Researcher: The target is the Na+-translocating membrane potential-generating system MpsC domain-containing protein from Aneurinibacillus migulanus.

Target sequence: MDSALLKYDNLFKRRVTQLYNSVNQEMYGVGVRKQQIDVLEDKIVIYGEHKRVPGLTFLQGKFDDLTVHVHAALIKEFKSRLKEQMEKNFGLKVFAILKDYDPETELAVTVIHFESQ

Starting nanobody: EVQLVESGGGLVQAGGSLRLSCAASGFKNGPIIVTWYRQAPGKEREWVAAILISGGTFYADSVKGRFTISRDNSKNTVYLQMNSLKPEDTAVYYCNVFGTDSNGDAGDYWGQGTQVTVSS

Computed backbone of the complex, before any changes:
Amino acid sequence: MDSALLKYDNLFKRRVTQLYNSVNQEMYGVGVRKQQIDVLEDKIVIYGEHKRVPGLTFLQGKFDDLTVHVHAALIKEFKSRLKEQMEKNFGLKVFAILKDYDPETELAVTVIHFESQ
Amino acid sequence: EVQLVESGGGLVQAGGSLRLSCAASGFKNGPIIVTWYRQAPGKEREWVAAILISGGTFYADSVKGRFTISRDNSKNTVYLQMNSLKPEDTAVYYCNVFGTDSNGDAGDYWGQGTQVTVSS
């Protein structure tokens, strides 16, 4: 009987990386730089850098309340798209995605929590 | 193919109303953010109102309470209802759509602009 650890070979990590980059391209119009992935028994942690949304750059520093809401909405949509794609492409049951992005440093972290099988 | 069609500008007396339309099609999963901007002669372009794919709406202080942004998903169209118009609202109004094209690439698309002129 296969363990969850056998699902996390280098091919799996590469496929997750490519899928994440595809969603990031759709949402932010850019790829992910300096990507690192840690795979645990029931979660995946993805670290990376990517540029901020080009059409919203003028909002930085002038409209702090709006900037916060826009970033939250973008993160919410990113999580929704990533969950859908992870379940579709890997058959995983994703029960939570945690994500944060800092537009000042362009650093991102994403944690995908899924049910072990 | 991404398509953006703006309409609804014109000449109106102070206190009057106009409704701008931005018809946006060709985006994968619909527009992520639709923003109305305006630019008066000799001034910097400024943000006016925005609507997010989530349904959240936001307004610049100068138009809050007078302008309403809304979306009709059946028509792929975002509206800017502008009430109680003032001469200071005179500007070229631009629709900006941020979204994902059919190739999976996110980007900004700009309309050509529509003139709004408010006479005293």
């Amino acid at each position: 009987m296969d363990s969850a650890l056998l699902k996390y070979d280098n091919l799996f990590k590469r496929r997750v990386t490519q899928l994440y980059n595809s969603v990031n391209q759709e949402m932010y119009g850019v790829g992910v730089r300096k990507q690192q992935i840690d795979v645990l028994e029931d979660k995946i942690v993805i670290y990376g850098e990517h540029k901020r949304v080009p059409g919203l750059t003028f909002l930085q520093g002038k409209f702090d309340d709006l900037t916060v809401h826009v970033h939250a909405a973008l993160i919410k949509e990113f999580k929704s798209r990533l969950k859908e794609q992870m379940e579709k492409n890997f058959g995983l049951k994703v029960f939570a995605i945690l994500k944060d992005y800092d537009p000042e440093t362009e650093l991102a972290v994403t944690v995908i929590h899924f049910e072990s099988q | 193919e991404v398509q953006l069609v703006e309409s609804g500008g014109g000449l109106v007396q102070a206190g009057g109303s106009l409704r701008l339309s931005c018809a946006a099609s060709g985006f994968k999963n619909g527009p992520i953010i639709v923003t109305w901007y305006r630019q008066a002669p000799g001034k910097e372009r400024e943000w006016v109102a925005a609507i997010l794919i989530s349904g959240g709406t936001f307004y610049a202080d100068s138009v809050k309470g007078r302008f309403t942004i809304s979306r009709d998903n059946s028509k792929n169209t975002v509206y800017l209802q502008m009430n109680s118009l003032k001469p200071e609202d005179t500007a070229v109004y631009y629709c900006n759509v941020f979204g994902t094209d059919s190739n999976g690439d996110a980007g900004d698309y700009w309309g050509q602009g529509t003139q709004v002129t408010v006479s005293s």

Modeller: All structures and binding effects here are computed predictions, not measurements.

Researcher: With the starting nanobody as the template, what does G56T+D108L do?

Modeller: Predicted binding is reduced. Binder G56 in CDR2 has no steady contact, while D108 in CDR3 hydrogen-bonds to the backbone of target G55, which a leucine side chain cannot do. The mutant has no reliable pose, so the cause stays uncertain.

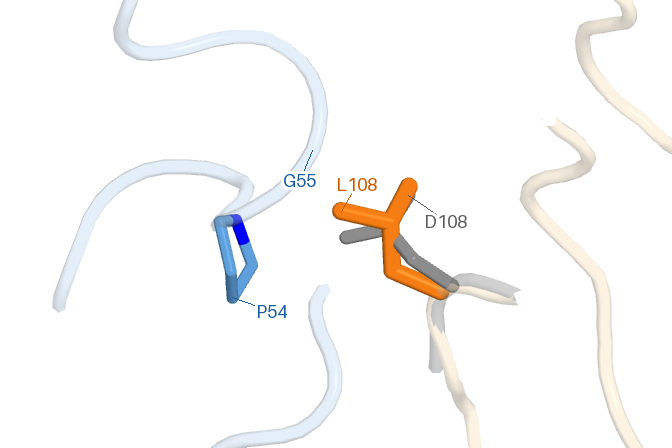
D108L near target P54 and G55, with the old side chain gray, the new one orange and target residues blue. Each close-up shows one of several predicted models, with close polar atoms joined by dashes; the text counts only contacts that most of the models share.

Researcher: What about K28I+D108E?

Modeller: Computed binding goes down. Isoleucine cannot keep the salt bridge from binder K28 in CDR1 to target E26, and glutamate lengthens the acid that meets target G55. With the pose uncertain, either could be responsible.

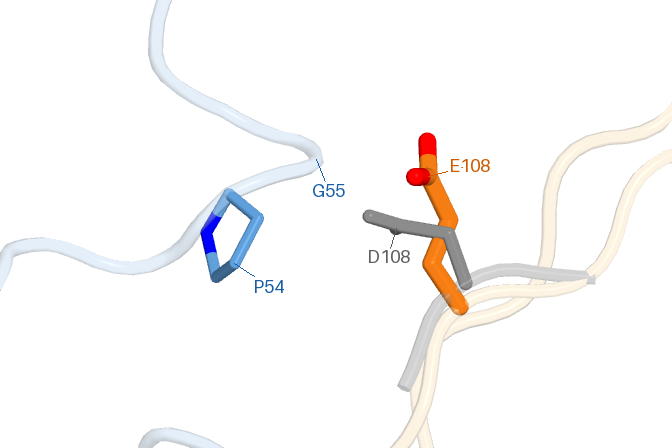
D108E beside target P54 and G55.

Researcher: And I33V+F58N+D108V?

Modeller: It is predicted to be harmful. Binder I33 in CDR1 only grazes the target, but F58 in CDR2 rests against target L66 and H69. Losing that ring may matter, as may losing the aspartate's hydrogen bond, though no dependable pose emerges.

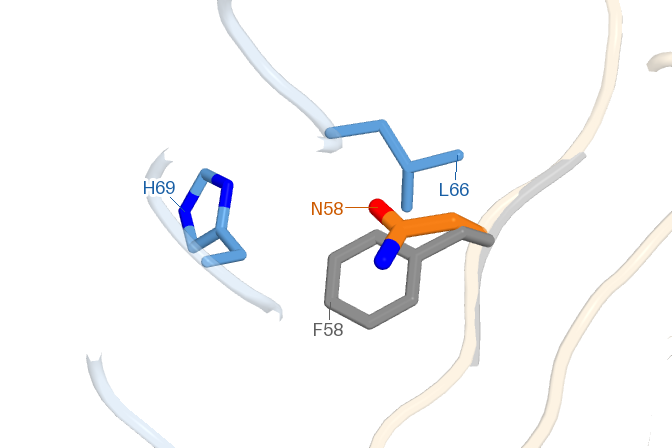
Binder F58N beside target L66 and H69.

Researcher: How does I32D+F98Y fare?

Modeller: It is predicted to destabilize the complex. Binder I32 lies against target M27, and binder F98 against target Y28 and V53. The new contacts are unclear, but an acid plausibly suits methionine's nonpolar surface poorly.

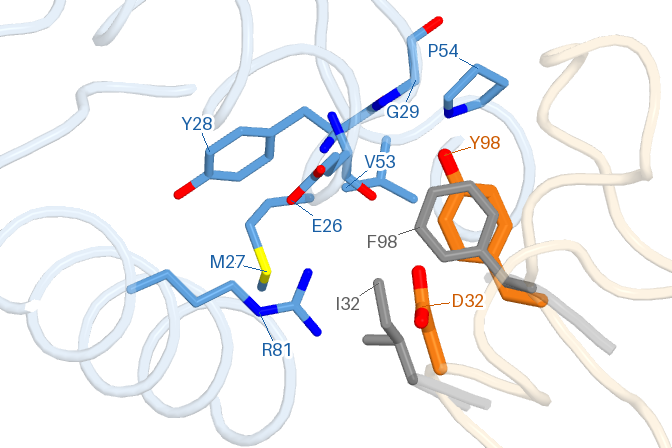
I32D and F98Y among target M27, Y28 and V53.

Researcher: What happens with N29Y+G56T?

Modeller: Computed binding goes up sharply, and this mutant becomes the template. Binder N29 in CDR1 has no steady partner, whereas tyrosine reaches target E26; position 56 still has none. Binder I32, L52 and I53 also gain contacts with target Y28, L74 and M27, respectively. The broad ring may help seat the loops, though the two replacements are not separated.

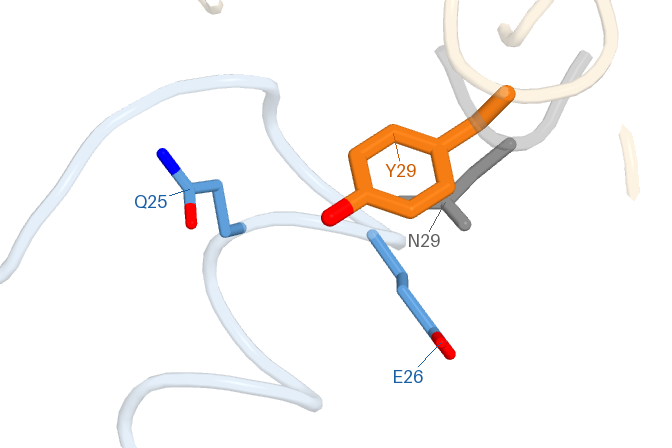
N29Y next to target Q25 and E26.

Researcher: What does I53D+G104L do?

Modeller: Predicted binding is greatly reduced. Binder I53 in CDR2 touches target M27, and G104 in CDR3 skims target Q25 and G29. Charge beside methionine or bulk in place of flexible glycine could be costly, but the pose is too uncertain to tell.

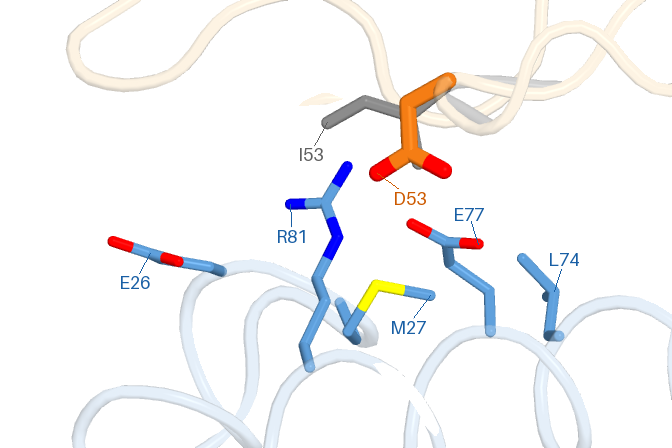
I53D among target E26, M27 and E77.

Researcher: And T35Y+T100N?

Modeller: The pair is predicted to be very harmful. Binder T35 only brushes target L56, as binder T100 does target Q25 and G29. Tyrosine might be too large here, but those light contacts explain little, and no trustworthy pose results.

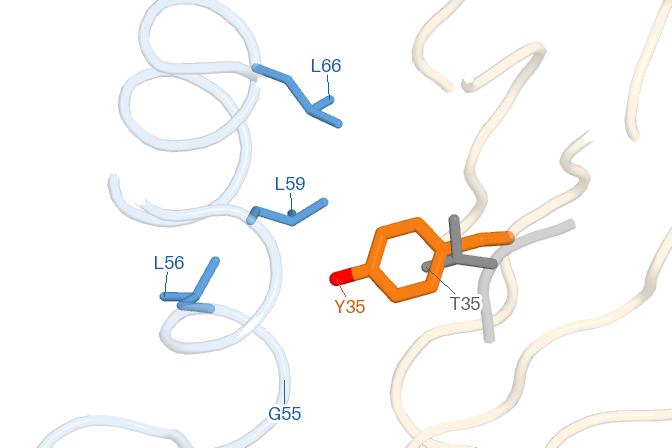
T35Y near target L56, L59 and L66.

Researcher: What about T56W+F98V?

Modeller: Computed binding goes down steeply. Binder F98 covers target Y28, V53, P54 and G55, where a branched valine may fit badly. Tryptophan also adds bulk at binder position 56, previously without a steady contact. The mutant cannot be placed reliably.

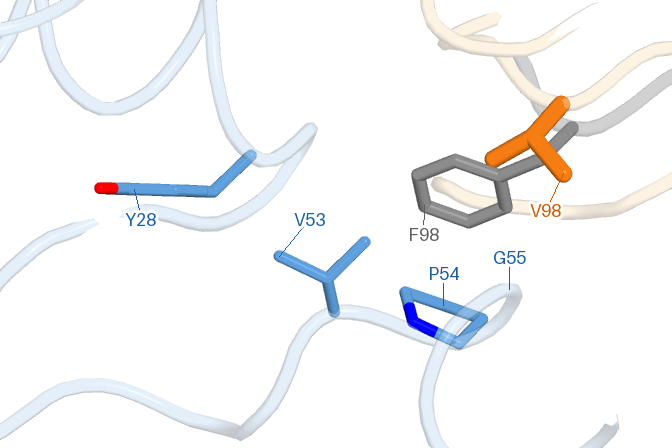
F98V facing target Y28, V53, P54 and G55.

Researcher: How does I53L+G104F compare?

Modeller: It is predicted to destabilize the complex severely. Leucine loses isoleucine's contact with target M27, and phenylalanine hardly reaches target G29. Binder S54 gains a hydrogen bond to target E77, but binder I32, L52 and W110 lose target M27, V70 and F58, respectively, suggesting widely loosened nonpolar packing.

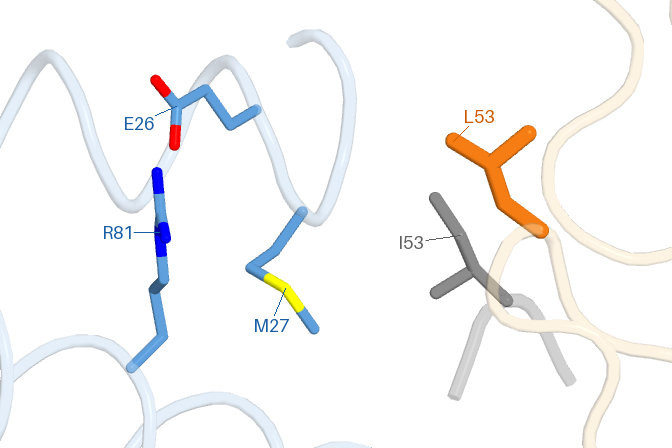
I53L near target E26, M27 and R81.

Researcher: And I53R+F98Y?

Modeller: Predicted binding is essentially unchanged, so the template stays. Arginine trades target M27 for a hydrogen bond to the target E26 backbone. Tyrosine still covers target V53 through G55 and bonds to the target Y28 backbone. These gains may be offset by losses elsewhere, including binder L52's contact with target V70.

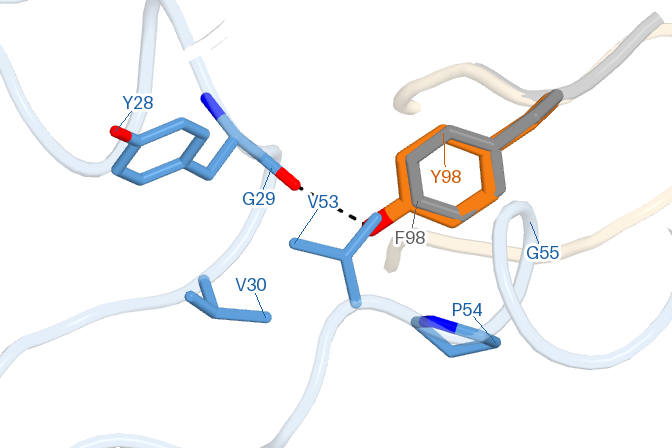
F98Y among target Y28, V53, P54 and G55.

Researcher: What does F58Q+F98I do?

Modeller: It is predicted to be strongly harmful. The binder gives up two aromatic rings, one against target L66, H69 and V70, the other against target Y28 and V53 through G55. Glutamine and isoleucine may cover these surfaces poorly, though their placement is unresolved.

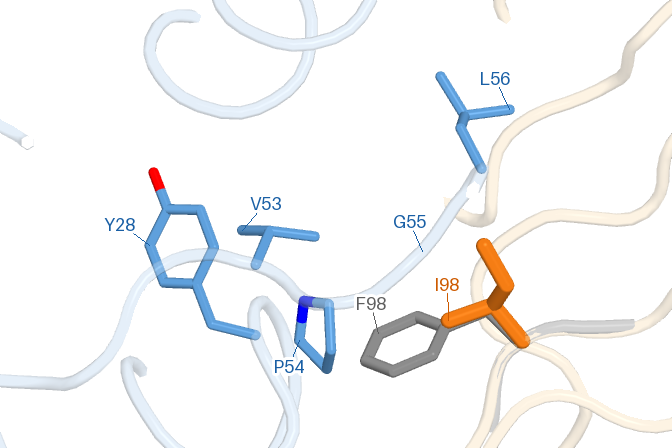
F98I beside target Y28 and V53 through L56.

Researcher: How about I32T+L52I?

Modeller: Predicted binding is improved, and both replacements join the template. Where binder I32 leans on target M27 and Y28, threonine hydrogen-bonds to the M27 backbone and touches target L74. Its hydroxyl and methyl seem suited to this mixed site. Binder I52 keeps leucine's partners, target V70, A73 and L74, but may also contribute, and binder I53 shifts from target M27 to R81.

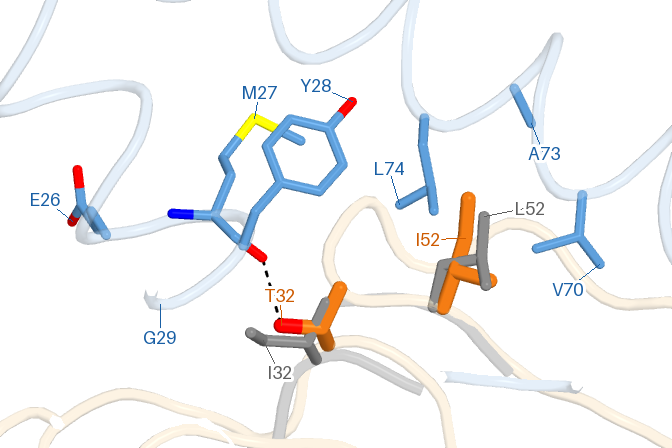
I32T and L52I with target M27, V70, A73 and L74.

Researcher: What comes of I52T+S54G+F98S?

Modeller: It is predicted to be harmless but no gain, and is not kept. Binder T52 retains target L74 while exchanging V70 and A73 for a hydrogen bond to target E77. Binder G54 bonds through its backbone to that glutamate, which serine touched. Binder S98 replaces ring packing with a bond to the target G55 backbone. Polar contacts apparently compensate for lost packing.

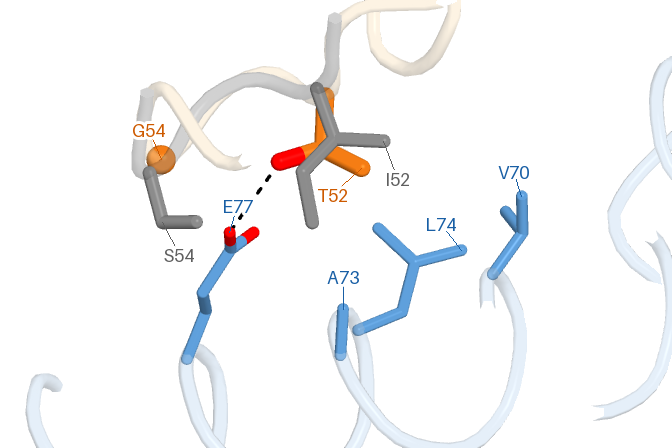
I52T and S54G near target L74 and E77.

Researcher: And I33W+A106N?

Modeller: Computed binding goes down. In the template, binder I33 nestles among target G55, L56, V70 and L74, and binder A106 meets target G29. The mutant docks differently, with tryptophan against target R15, Q18, L19, N89 and F90, and asparagine bonded to the F90 backbone. Tryptophan may be too big for the original site.

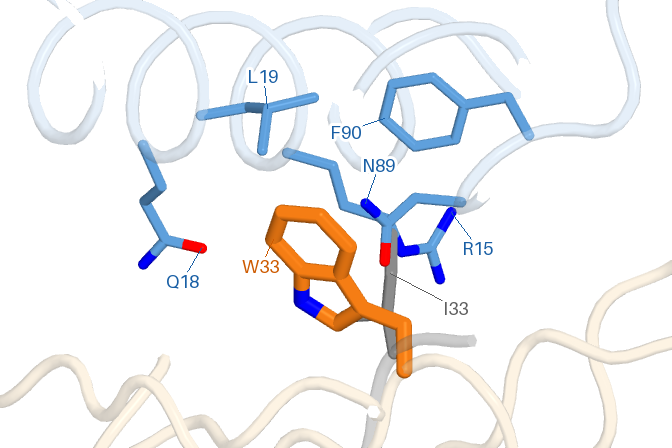
I33W with target R15, Q18, L19, N89 and F90.

Researcher: What about F98S+N103G?

Modeller: Predicted binding is about unchanged, and the template stands. Serine again swaps packing along target V53 through G55 for a bond to the G55 backbone, while binder A106 and D108 settle against target P54. Binder position 103 has no steady contact either way. That hydroxyl may supply something valine and isoleucine cannot.

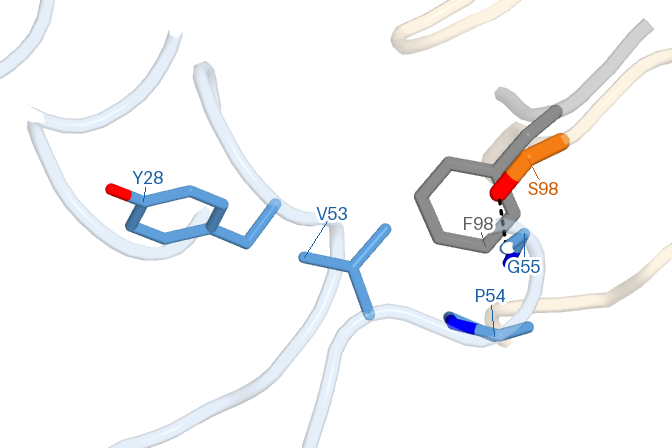
F98S facing target Y28, V53, P54 and G55.

Researcher: How does I33V+I53R fare?

Modeller: It is predicted to destabilize the complex greatly. The shorter valine keeps target V70 but loses G55, L56 and L74. Arginine leaves target R81 to bond with the target E26 backbone. Since I53R is tolerated alongside F98Y, an underfilled site at binder position 33 is the likelier cause, although the templates differ.

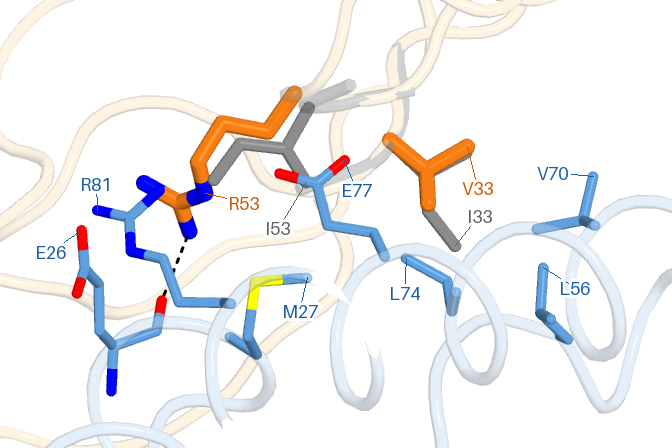
I33V and I53R among target E26, L56, V70, L74 and R81.

Researcher: And Y29W+I53L?

Modeller: Predicted binding is reduced. Tryptophan touches target Q25 and E26 as tyrosine does, and leucine adds target M27 and E77 to R81, so local contacts do not explain the drop. It may arise nearby, where binder T32 loses target L74 and binder I52 loses target V70.

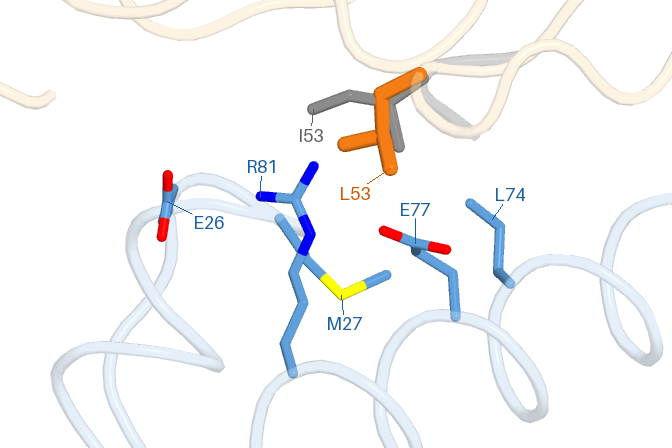
I53L beside target M27, E77 and R81.

Researcher: What does S54G+F98S+D108L do?

Modeller: It is predicted to be helpful and becomes the template. Binder D108 scarcely reaches target P54, whereas leucine lies against target P54 and F58, both nonpolar. Binder S98 trades ring packing for the target G55 backbone bond, and binder G54 eases away from target E77. Leucine plausibly supplies the gain, since the other replacements appear in neutral mutants. Yet G56T+D108L is predicted to be harmful, so context seems to matter.

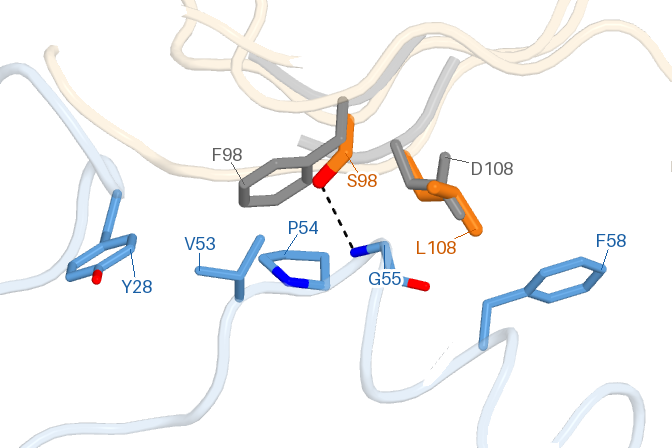
F98S and D108L with target P54, G55 and F58.

Researcher: Which design is best overall?

Modeller: The one carrying N29Y+I32T+L52I+S54G+G56T+F98S+D108L, with a confidently modelled interface and predicted binding greatly improved over the start.

Final sequence: EVQLVESGGGLVQAGGSLRLSCAASGFKYGPTIVTWYRQAPGKEREWVAAIIIGGTTFYADSVKGRFTISRDNSKNTVYLQMNSLKPEDTAVYYCNVSGTDSNGDAGLYWGQGTQVTVSS

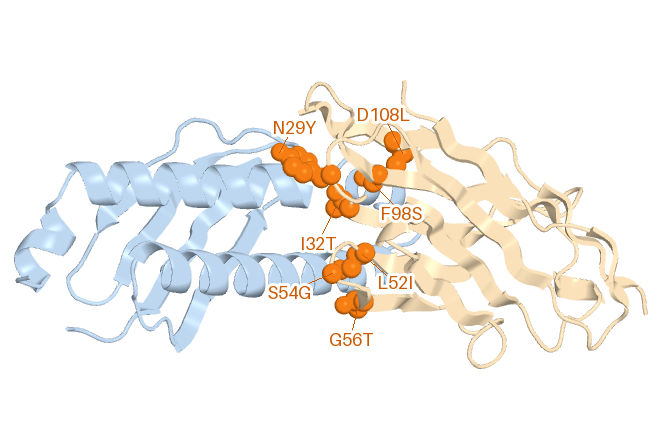
The whole final complex, with the target pale blue, the binder pale orange and side chains that differ from the start as orange spheres.

Researcher: What does this target want from a binder?

Modeller: The predictions favor nonpolar cover for the target helix from L66 to L74, supplied by binder I33, I52 and aromatic F58, with binder I53 against target M27 and R81. The binder's framework residues Y37, W47 and W110 cover target F58, F63 and L66.

They also favor tyrosine at binder position 29 against target Q25 and E26, and small hydroxyl side chains at 32 and 98 for the backbones of target M27 and G55. Alongside that serine, leucine at binder position 108 suits target P54 and F58. Small binder G104 and A106 offer backbone bonds to target Q25 and G29.

They disfavor enlarging or shrinking binder I33, removing the ring of binder F58, and giving the binder aspartate at 32 or 53, leucine at 53, valine or isoleucine at 98, or bulk at 35 or 104. Every mutant combines replacements, so each preference remains an inference.